The starting design is a 64-residue helical minibinder that lies across the β-strands of its target, a liver-type-like fatty acid-binding protein from Diabrotica.

Target sequence: MALSGKYTVIDEDNFQNYLKAVGVNFQYHKYTIEFQQDGDKIKVNEFFGEKSLLFEIIVGKEVEEMSITGSKIKNYAIFFEDVLIVRRSDERTIIYNFKPTGGEIIHLAPNAFGKLIFKKDD

Starting binder: MSDEAILRILARNLESFRKMSPEAKEDFLRFMRENYPDARTDAEVLQGFADWAEERYGPEFRRR

Co-folded model of the target and the binder:
């Protein structure tokens, strides 16, 4: 259960510029992410401000999810060596690098990237 | 971009990269030379890493 738990974003590197580049208006005062892994299934529950998103990733399978802007997208995921890579149908890629105490999230688009640092909650 | 520069970009952005085997690192560098010969930015290297990982570990319907 290496990735299961609740995580809080504690720092950003270029993330707001990334959001602007991909046309997403996203603001938060507290951004937390809960992962619940059951084999190849990973439930992801994101909390930011007054909104939350719940979606499921299935490693090796394509799954529909709702983007922060309300659009339906498809994702699929690759998991190896504590790295979860989510490829999205809207040409965005998210790389989660899990560490015992937290980790990093890299958001990619064709001409932009941004990074979030998260800490694993007690 | 040199192999060293590529690996430096990956290590500074993905701390777990240090755990990759020498064989996996060399395969990734070969992939970058073949598919991203003109990479110059962190975003380009990280995109190449994601593409490499998809090619090697991705679902069968994405691997050809």
């Amino acid at each position: 259960m290496a990735l299961s738990g609740k995580y809080t974003v504690i720092d950003e590197d270029n993330f707001q510029n990334y959001l602007k580049a991909v046309g997403v208006n996203f603001q938060y005062h507290k951004y937390t992410i809960e992962f619940q892994q059951d084999g190849d299934k990973i439930k992801v529950n994101e909390f930011f401000g007054e909104k939350s998103l719940l979606f499921e990733i299935i490693v090796g399978k394509e799954v529909e999810e709702m983007s922060i802007t309300g659009s339906k997208i498809k994702n699929y995921a690759i998991f190896f060596e504590d790295v979860l890579i989510v490829r999205r149908s809207d040409e965005r890629t998210i790389i989660y690098n899990f560490k015992p105490t937290g980790g990093e999230i890299i958001h990619l688009a064709p001409n932009a990237f941004g990074k979030l640092i998260f800490k694993k909650d007690d | 971009m040199s192999d060293e520069a590529i690996l430096r970009i990956l290590a500074r952005n993905l701390e777990s990269f240090r755990k990759m085997s020498p064989e996996a690192k060399e395969d990734f560098l070969r992939f970058m030379r073949e598919n991203y010969p003109d990479a110059r930015t962190d975003a380009e290297v990280l995109q190449g890493f994601a593409d490499w990982a998809e090619e090697r570990y991705g679902p069968e319907f994405r691997r050809r």

Every structure and every verdict on binding here comes from prediction, not measurement.

The binder's fourth helix supplies most of the interface. Its Asp42, Ala43 and Leu46 gather around the target's Phe113, while its Phe49, Trp52, Ala53 and Tyr57 surround the target's Phe80. Its Asp51 and Glu54 form salt bridges with the target's Arg87. A smaller stretch of the binder, from Arg12 to Ser16, meets target residues Asn97, Lys99, Ile106 and Lys115.

With Ala43Leu in place, the first design is predicted to outperform the start. The alanine touches only the target's Phe113, whereas leucine also reaches the adjacent Asn111 and Ala112, and the binder's Gln47 gains a hydrogen bond to the target backbone at Pro110. The longer nonpolar side chain probably covers surface that a methyl group leaves open. This design becomes the running best, on which further mutations are made.

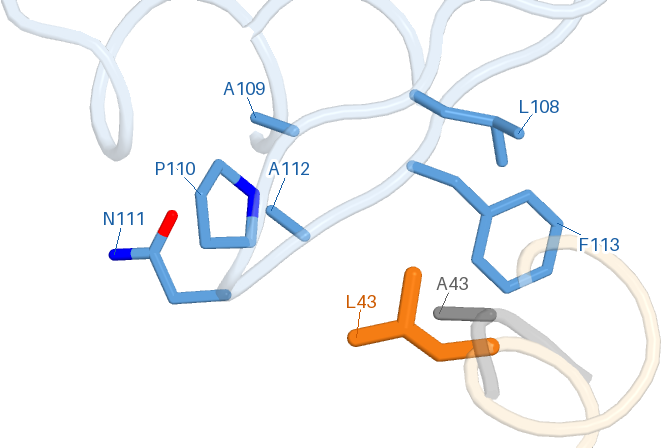
Ala43Leu, with the old side chain in gray, the new one in orange and target residues Leu108 to Phe113 in blue. Throughout, dashed lines are the polar contacts of just the one model drawn; some don't hold up in repeat predictions, and the text doesn't count them.

For Gln47Phe, one turn along the same helix, predicted binding moves sharply downward. Glutamine hydrogen-bonds to the target backbone at Ala109 and Pro110. Phenylalanine rests against these residues and Leu108 but cannot supply those bonds, which may explain the loss. The binder's Leu14, Leu46 and Trp52 also give up contacts, and Gln47 stays.

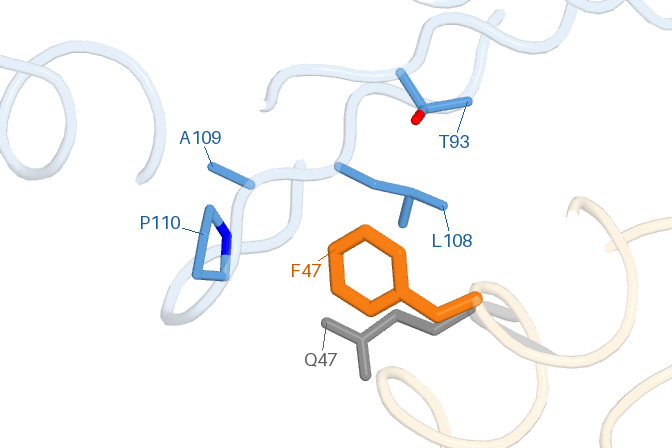
Gln47Phe beside the target's Thr93, Leu108, Ala109 and Pro110.

Following Ser16Leu, Asp42Trp and Arg62Phe, the target is expected to be bound far less well than by the running best. Beforehand, the serine hydrogen-bonds to the target's Asn97, the aspartate lies against its Phe113, and the arginine hydrogen-bonds to its Tyr76. With all three polar residues turned hydrophobic, the binder cannot be placed reliably, so no new contacts explain the result. None of the three is kept.

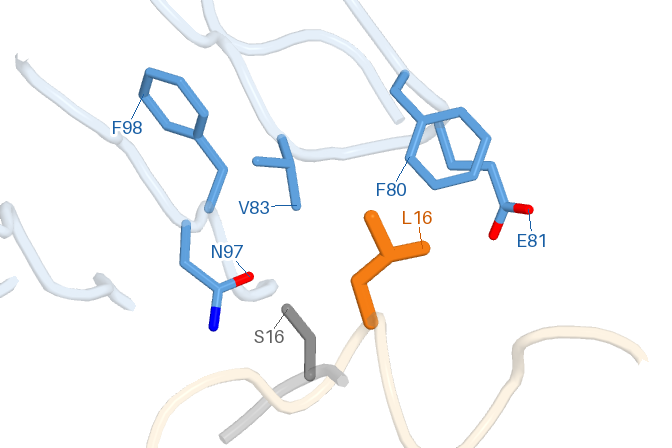
Ser16Leu near the target's Phe80, Glu81, Val83 and Asn97.

If Ser16Thr is made alone, the design is predicted to match the running best. Threonine keeps the hydrogen bond from the second helix to the target's Asn97, and its extra methyl group seems to be accommodated without benefit. A new contact between the binder's Phe61 and the target's Tyr76 brings no evident gain, and the running best is unchanged.

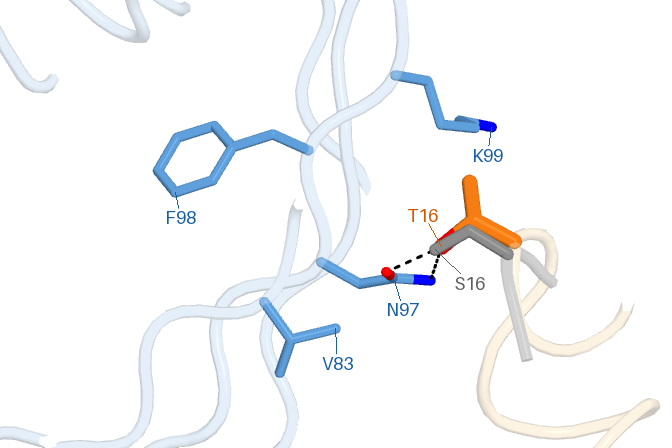
Ser16Thr with the target's Val83, Asn97, Phe98 and Lys99.

Met20His, in a binder loop, sends predicted binding steeply down. Methionine only grazes the target's Glu81, while histidine makes no lasting contact and the binder settles in a different pose. Losing so light a touch hardly explains so large a drop, though a more polar side chain may suit this spot poorly. The mutation is dropped.

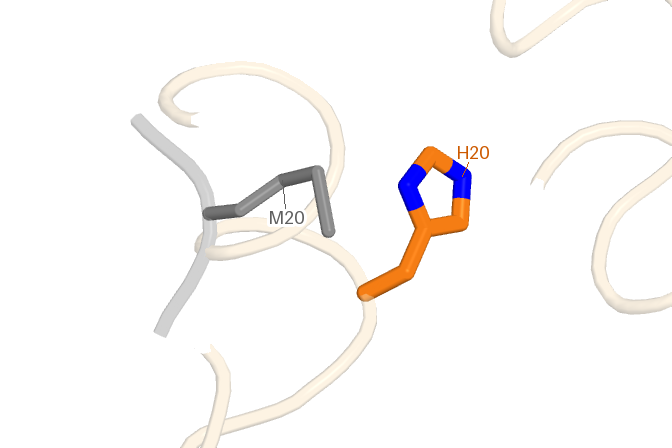
Met20His, with the old binder laid onto the new pose.

After Leu46Glu, Ala50Leu and Arg62Lys, modelled binding is much weaker than that of the running best. Leu46 normally sits among the target's Ile106, Leu108 and Phe113, the backbone of Ala50 bonds to the target's Arg87, and Arg62 meets the target's Tyr76. The mutant has no dependable placement. A charge in a hydrophobic patch is a plausible cost, but it cannot be separated from the other changes, and all are discarded.

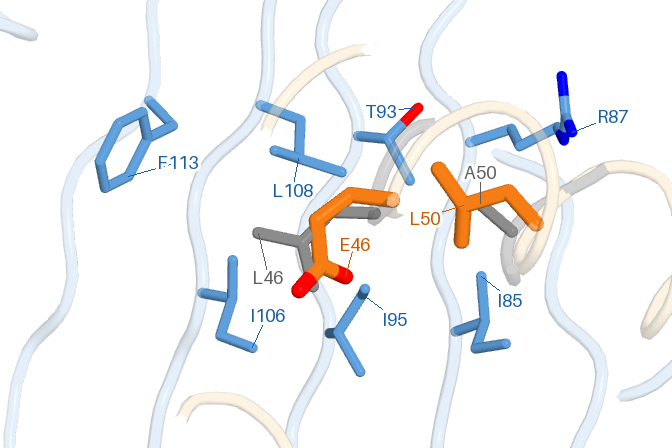
Ala50Leu and Leu46Glu among target residues including Arg87, Ile95, Ile106, Leu108 and Phe113.

If Ala50Trp, Trp52Phe and Arg62Tyr go in together, the running best remains by far the better predicted binder. The original residues engage the target's Arg87, Phe80 and Tyr76, respectively, and the new pose is too uncertain to read. This design and the previous one both enlarge Ala50 and fare badly, which could reflect limited room, but both also replace the binder's Arg62 and another residue.

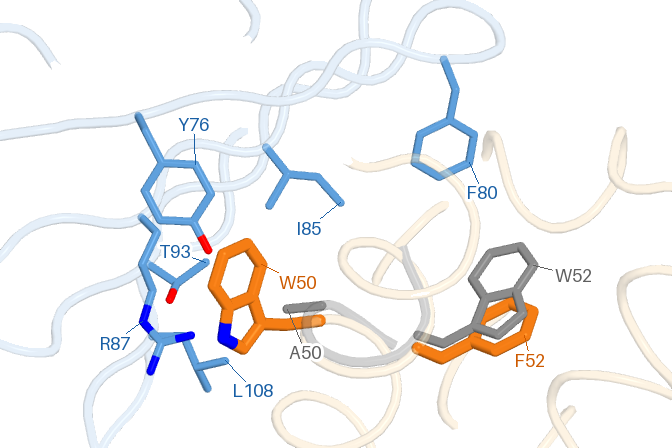
Ala50Trp and Trp52Phe with target residues including Tyr76, Phe80, Ile85 and Arg87.

For Glu54Asp, predicted binding shows no real movement. Although shorter, aspartate preserves the salt bridge to the target's Arg87, the hydrogen bond to its Tyr76 and the contact with its Ile78. Either acid appears able to serve at this point on the fourth helix, and glutamate is retained.

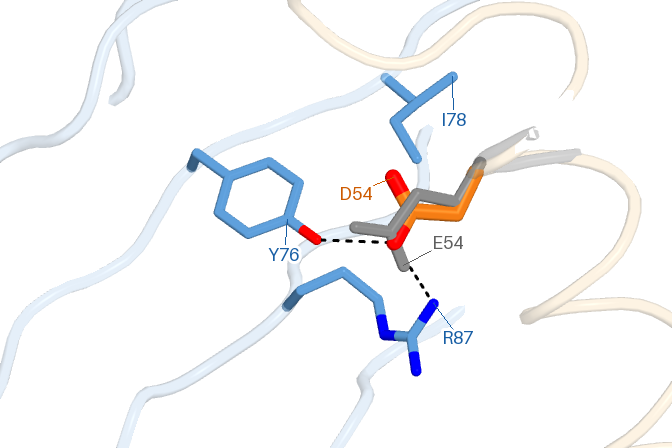
Glu54Asp facing the target's Tyr76, Ile78 and Arg87.

Following Met20Phe, the target is predicted to be bound better than by the running best. Where methionine just brushes the target's Glu81, phenylalanine lies against both Glu81 and Phe80. A large nonpolar ring probably extends the hydrophobic cluster around the target's Phe80 in a way that the smaller, more polar histidine does not. The running best now carries Ala43Leu and Met20Phe.

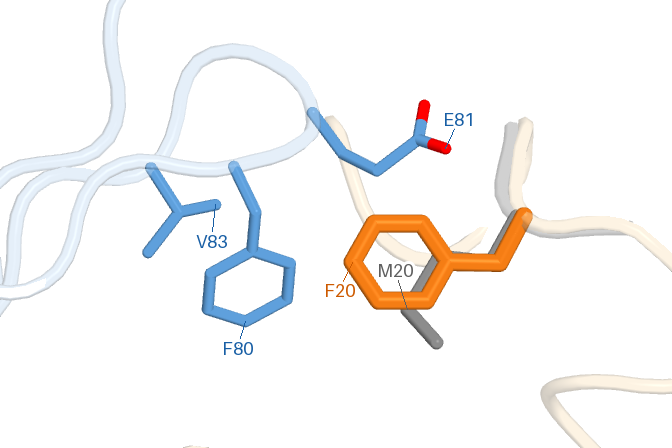
Met20Phe beside the target's Phe80, Glu81 and Val83.

If Phe20Val follows, the running best is expected to stay the better binder. Valine still touches the target's Glu81 but no longer reaches its Phe80, supporting the idea that reach matters here. A new salt bridge from the binder's Lys19 to the target's Asp82 does not make up the difference, so Phe20 stays.

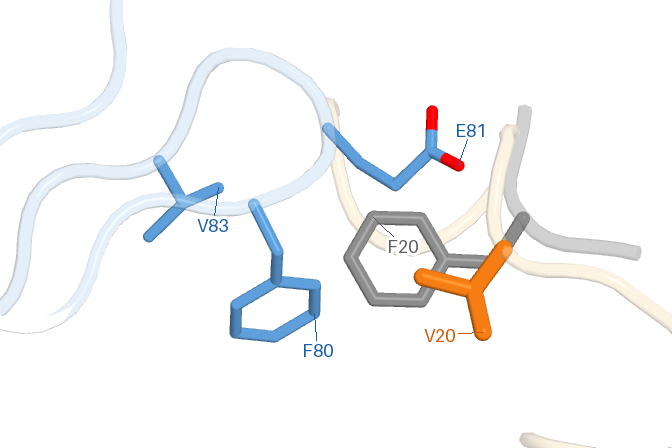
Phe20Val beside the target's Phe80, Glu81 and Val83.

Ala24Lys, in the third helix, leaves predicted binding level. Alanine has no consistent contact with the target, while lysine forms a salt bridge to the target's Glu81. Surface ion pairs often yield little because water already solvates both charges well, which may be the case here. The mutation is not carried forward.

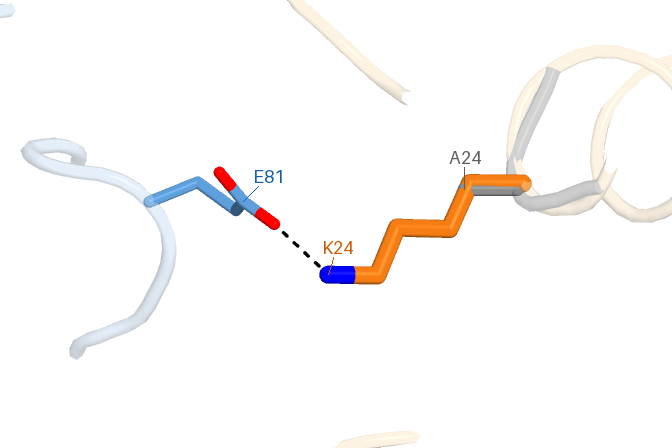
Ala24Lys and the target's Glu81.

After Leu43Phe, Phe49Met and Pro59His, the target is expected to be held far more weakly than by the running best. Phe43 adds the target's Leu108 and Pro110 to leucine's contacts, position 49 trades the target's Phe80 for Ile85 and Ile95, and position 59 leaves the target's Gly60 and Tyr76. The binder's Gln47 also loses its bond to the target's Pro110. The losses may outweigh the gains, though no single mutation can be blamed, and none is kept.

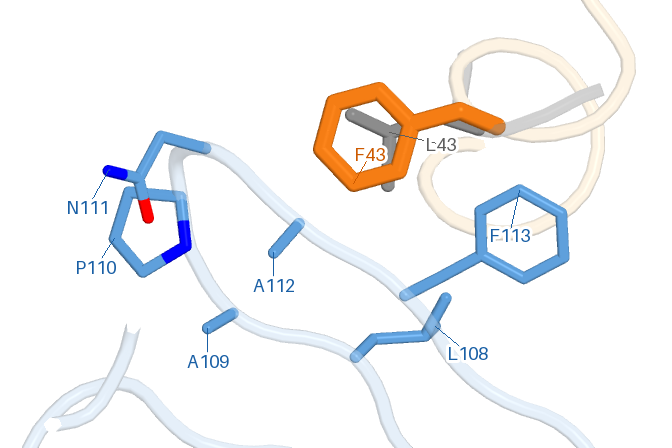
Leu43Phe beside target residues Leu108 to Phe113.

If Ala24Ile, Asp42Ala and Phe61His are combined, the design is predicted to equal the running best. Isoleucine picks up a faint contact with the target's Glu81, histidine loses one with its Gly60, and alanine meets its Phe113 as aspartate did. The binder's Arg62 also gains a salt bridge to the target's Glu62. The charge at binder position 42 seems dispensable in this combination, and the running best stands.

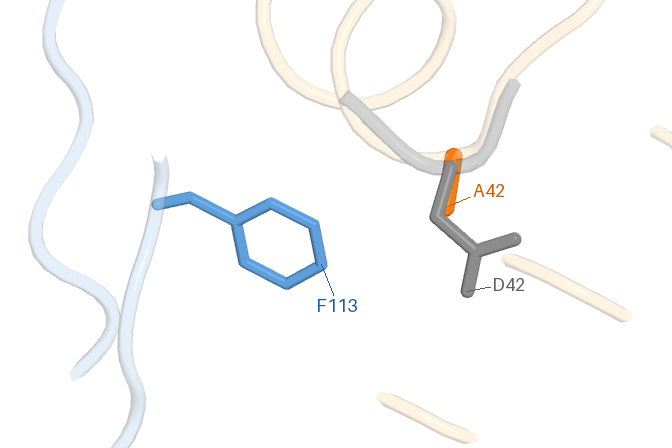
Asp42Ala and the target's Phe113.

For Leu46Val, predicted binding holds steady. Valine meets the same target residues, Ile106, Leu108 and Phe113, and the binder's Asn13 and Gln47 make added contact with this patch, perhaps offsetting the shorter side chain. Leucine is retained.

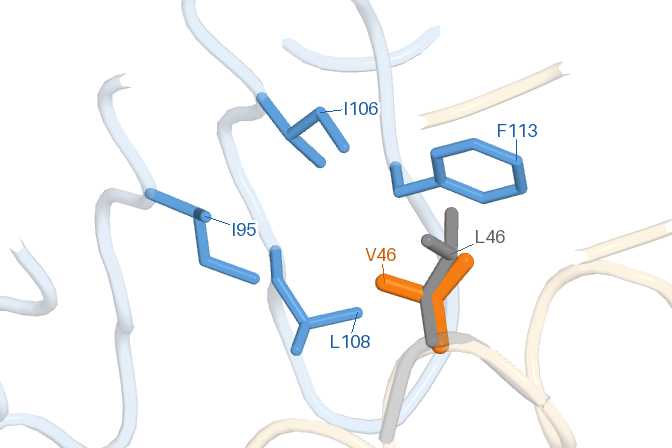
Leu46Val among the target's Ile95, Ile106, Leu108 and Phe113.

Following Asn13Gln, Ser16Ala and Lys19Glu, in the first two helices, the target is predicted to be bound more tightly than by the running best. Where asparagine only skims the surface, glutamine rests on the target's Phe113 and makes a backbone hydrogen bond with its Lys115. Ala16 exchanges the hydrogen bond to the target's Asn97 for simple packing and gains a backbone bond with its Glu104. Position 19 has no stable contact either way. The binder's Arg12 loses its bond to the target's Lys115, and Glu15 its salt bridge to the target's Lys99. This stretch seems to settle more snugly overall, although the credit cannot be divided. All three mutations are kept.

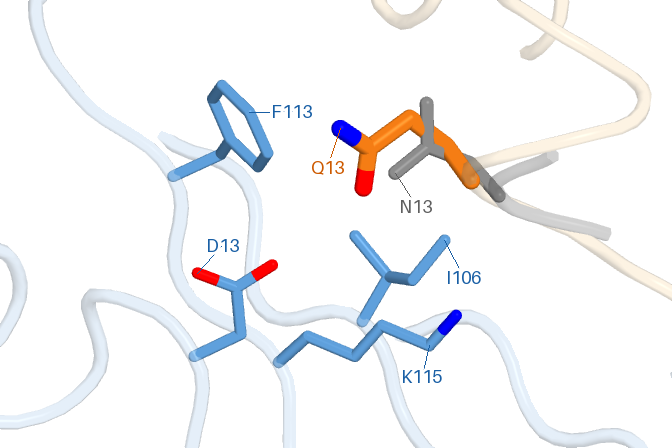
Asn13Gln with the target's Asp13, Ile106, Phe113 and Lys115.

If Leu43Ser, Ala50Asp and Glu54Leu are introduced, the running best remains much the stronger modelled binder. Serine keeps only the target's Phe113 from leucine's three partners, and the binder's Gln47 loses its bond to the target's Pro110. Asp50 gains a salt bridge to the target's Arg87 and a hydrogen bond to its Thr93, but Leu54 forfeits glutamate's polar bonds to the target's Arg87 and Tyr76. The new bonds apparently fail to cover the combined cost, and the design is set aside.

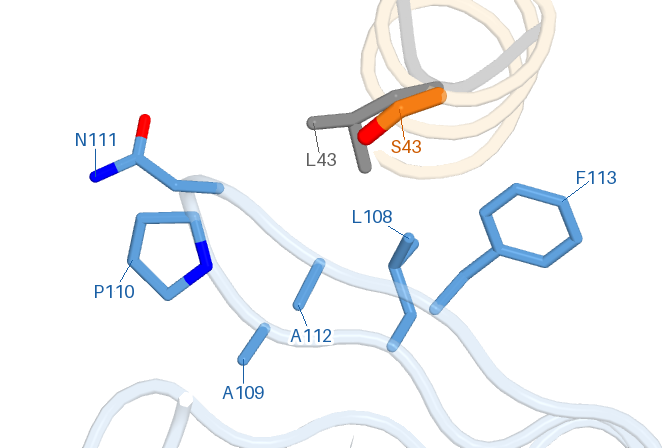
Leu43Ser beside target residues Leu108 to Phe113.

The best design overall carries Asn13Gln, Ser16Ala, Lys19Glu, Met20Phe and Ala43Leu. It is predicted to bind far better than the start, with a confidently modelled interface.

Final binder: MSDEAILRILARQLEAFREFSPEAKEDFLRFMRENYPDARTDLEVLQGFADWAEERYGPEFRRR

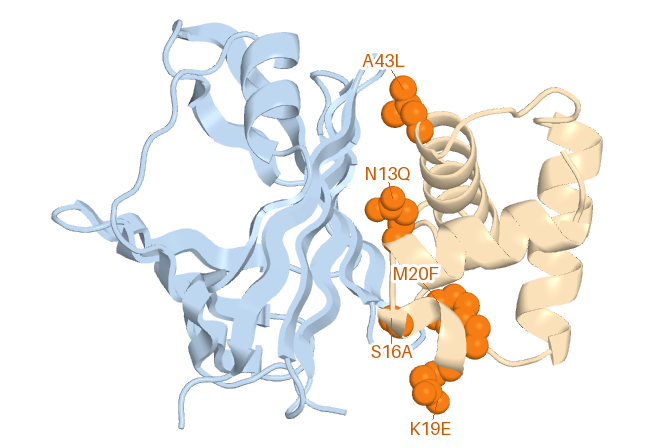
The final complex, with the target in pale blue, the binder in pale orange and the side chains that differ from the start as orange spheres.

Against this target, the predictions favor covering two hydrophobic patches while preserving the polar bonds nearby. Around the target's Phe113, they favor leucine at binder position 43, leucine or valine at 46, and a hydrogen-bonding glutamine at 47. Around the target's Phe80, they favor phenylalanine at binder position 20, alongside the binder's Phe49, Trp52 and Tyr57. Either acid serves at binder position 54, facing the target's Arg87 and Tyr76, and the binder's Gln13, Ala16 and Glu19 are favored as a set.

The predictions disfavor phenylalanine at binder position 47 and histidine or valine at 20. Every design that replaces the binder's Ala50 or Arg62, or puts a charge at 46, also fares badly, but each carries other mutations, so these are grounds for caution rather than firm rules.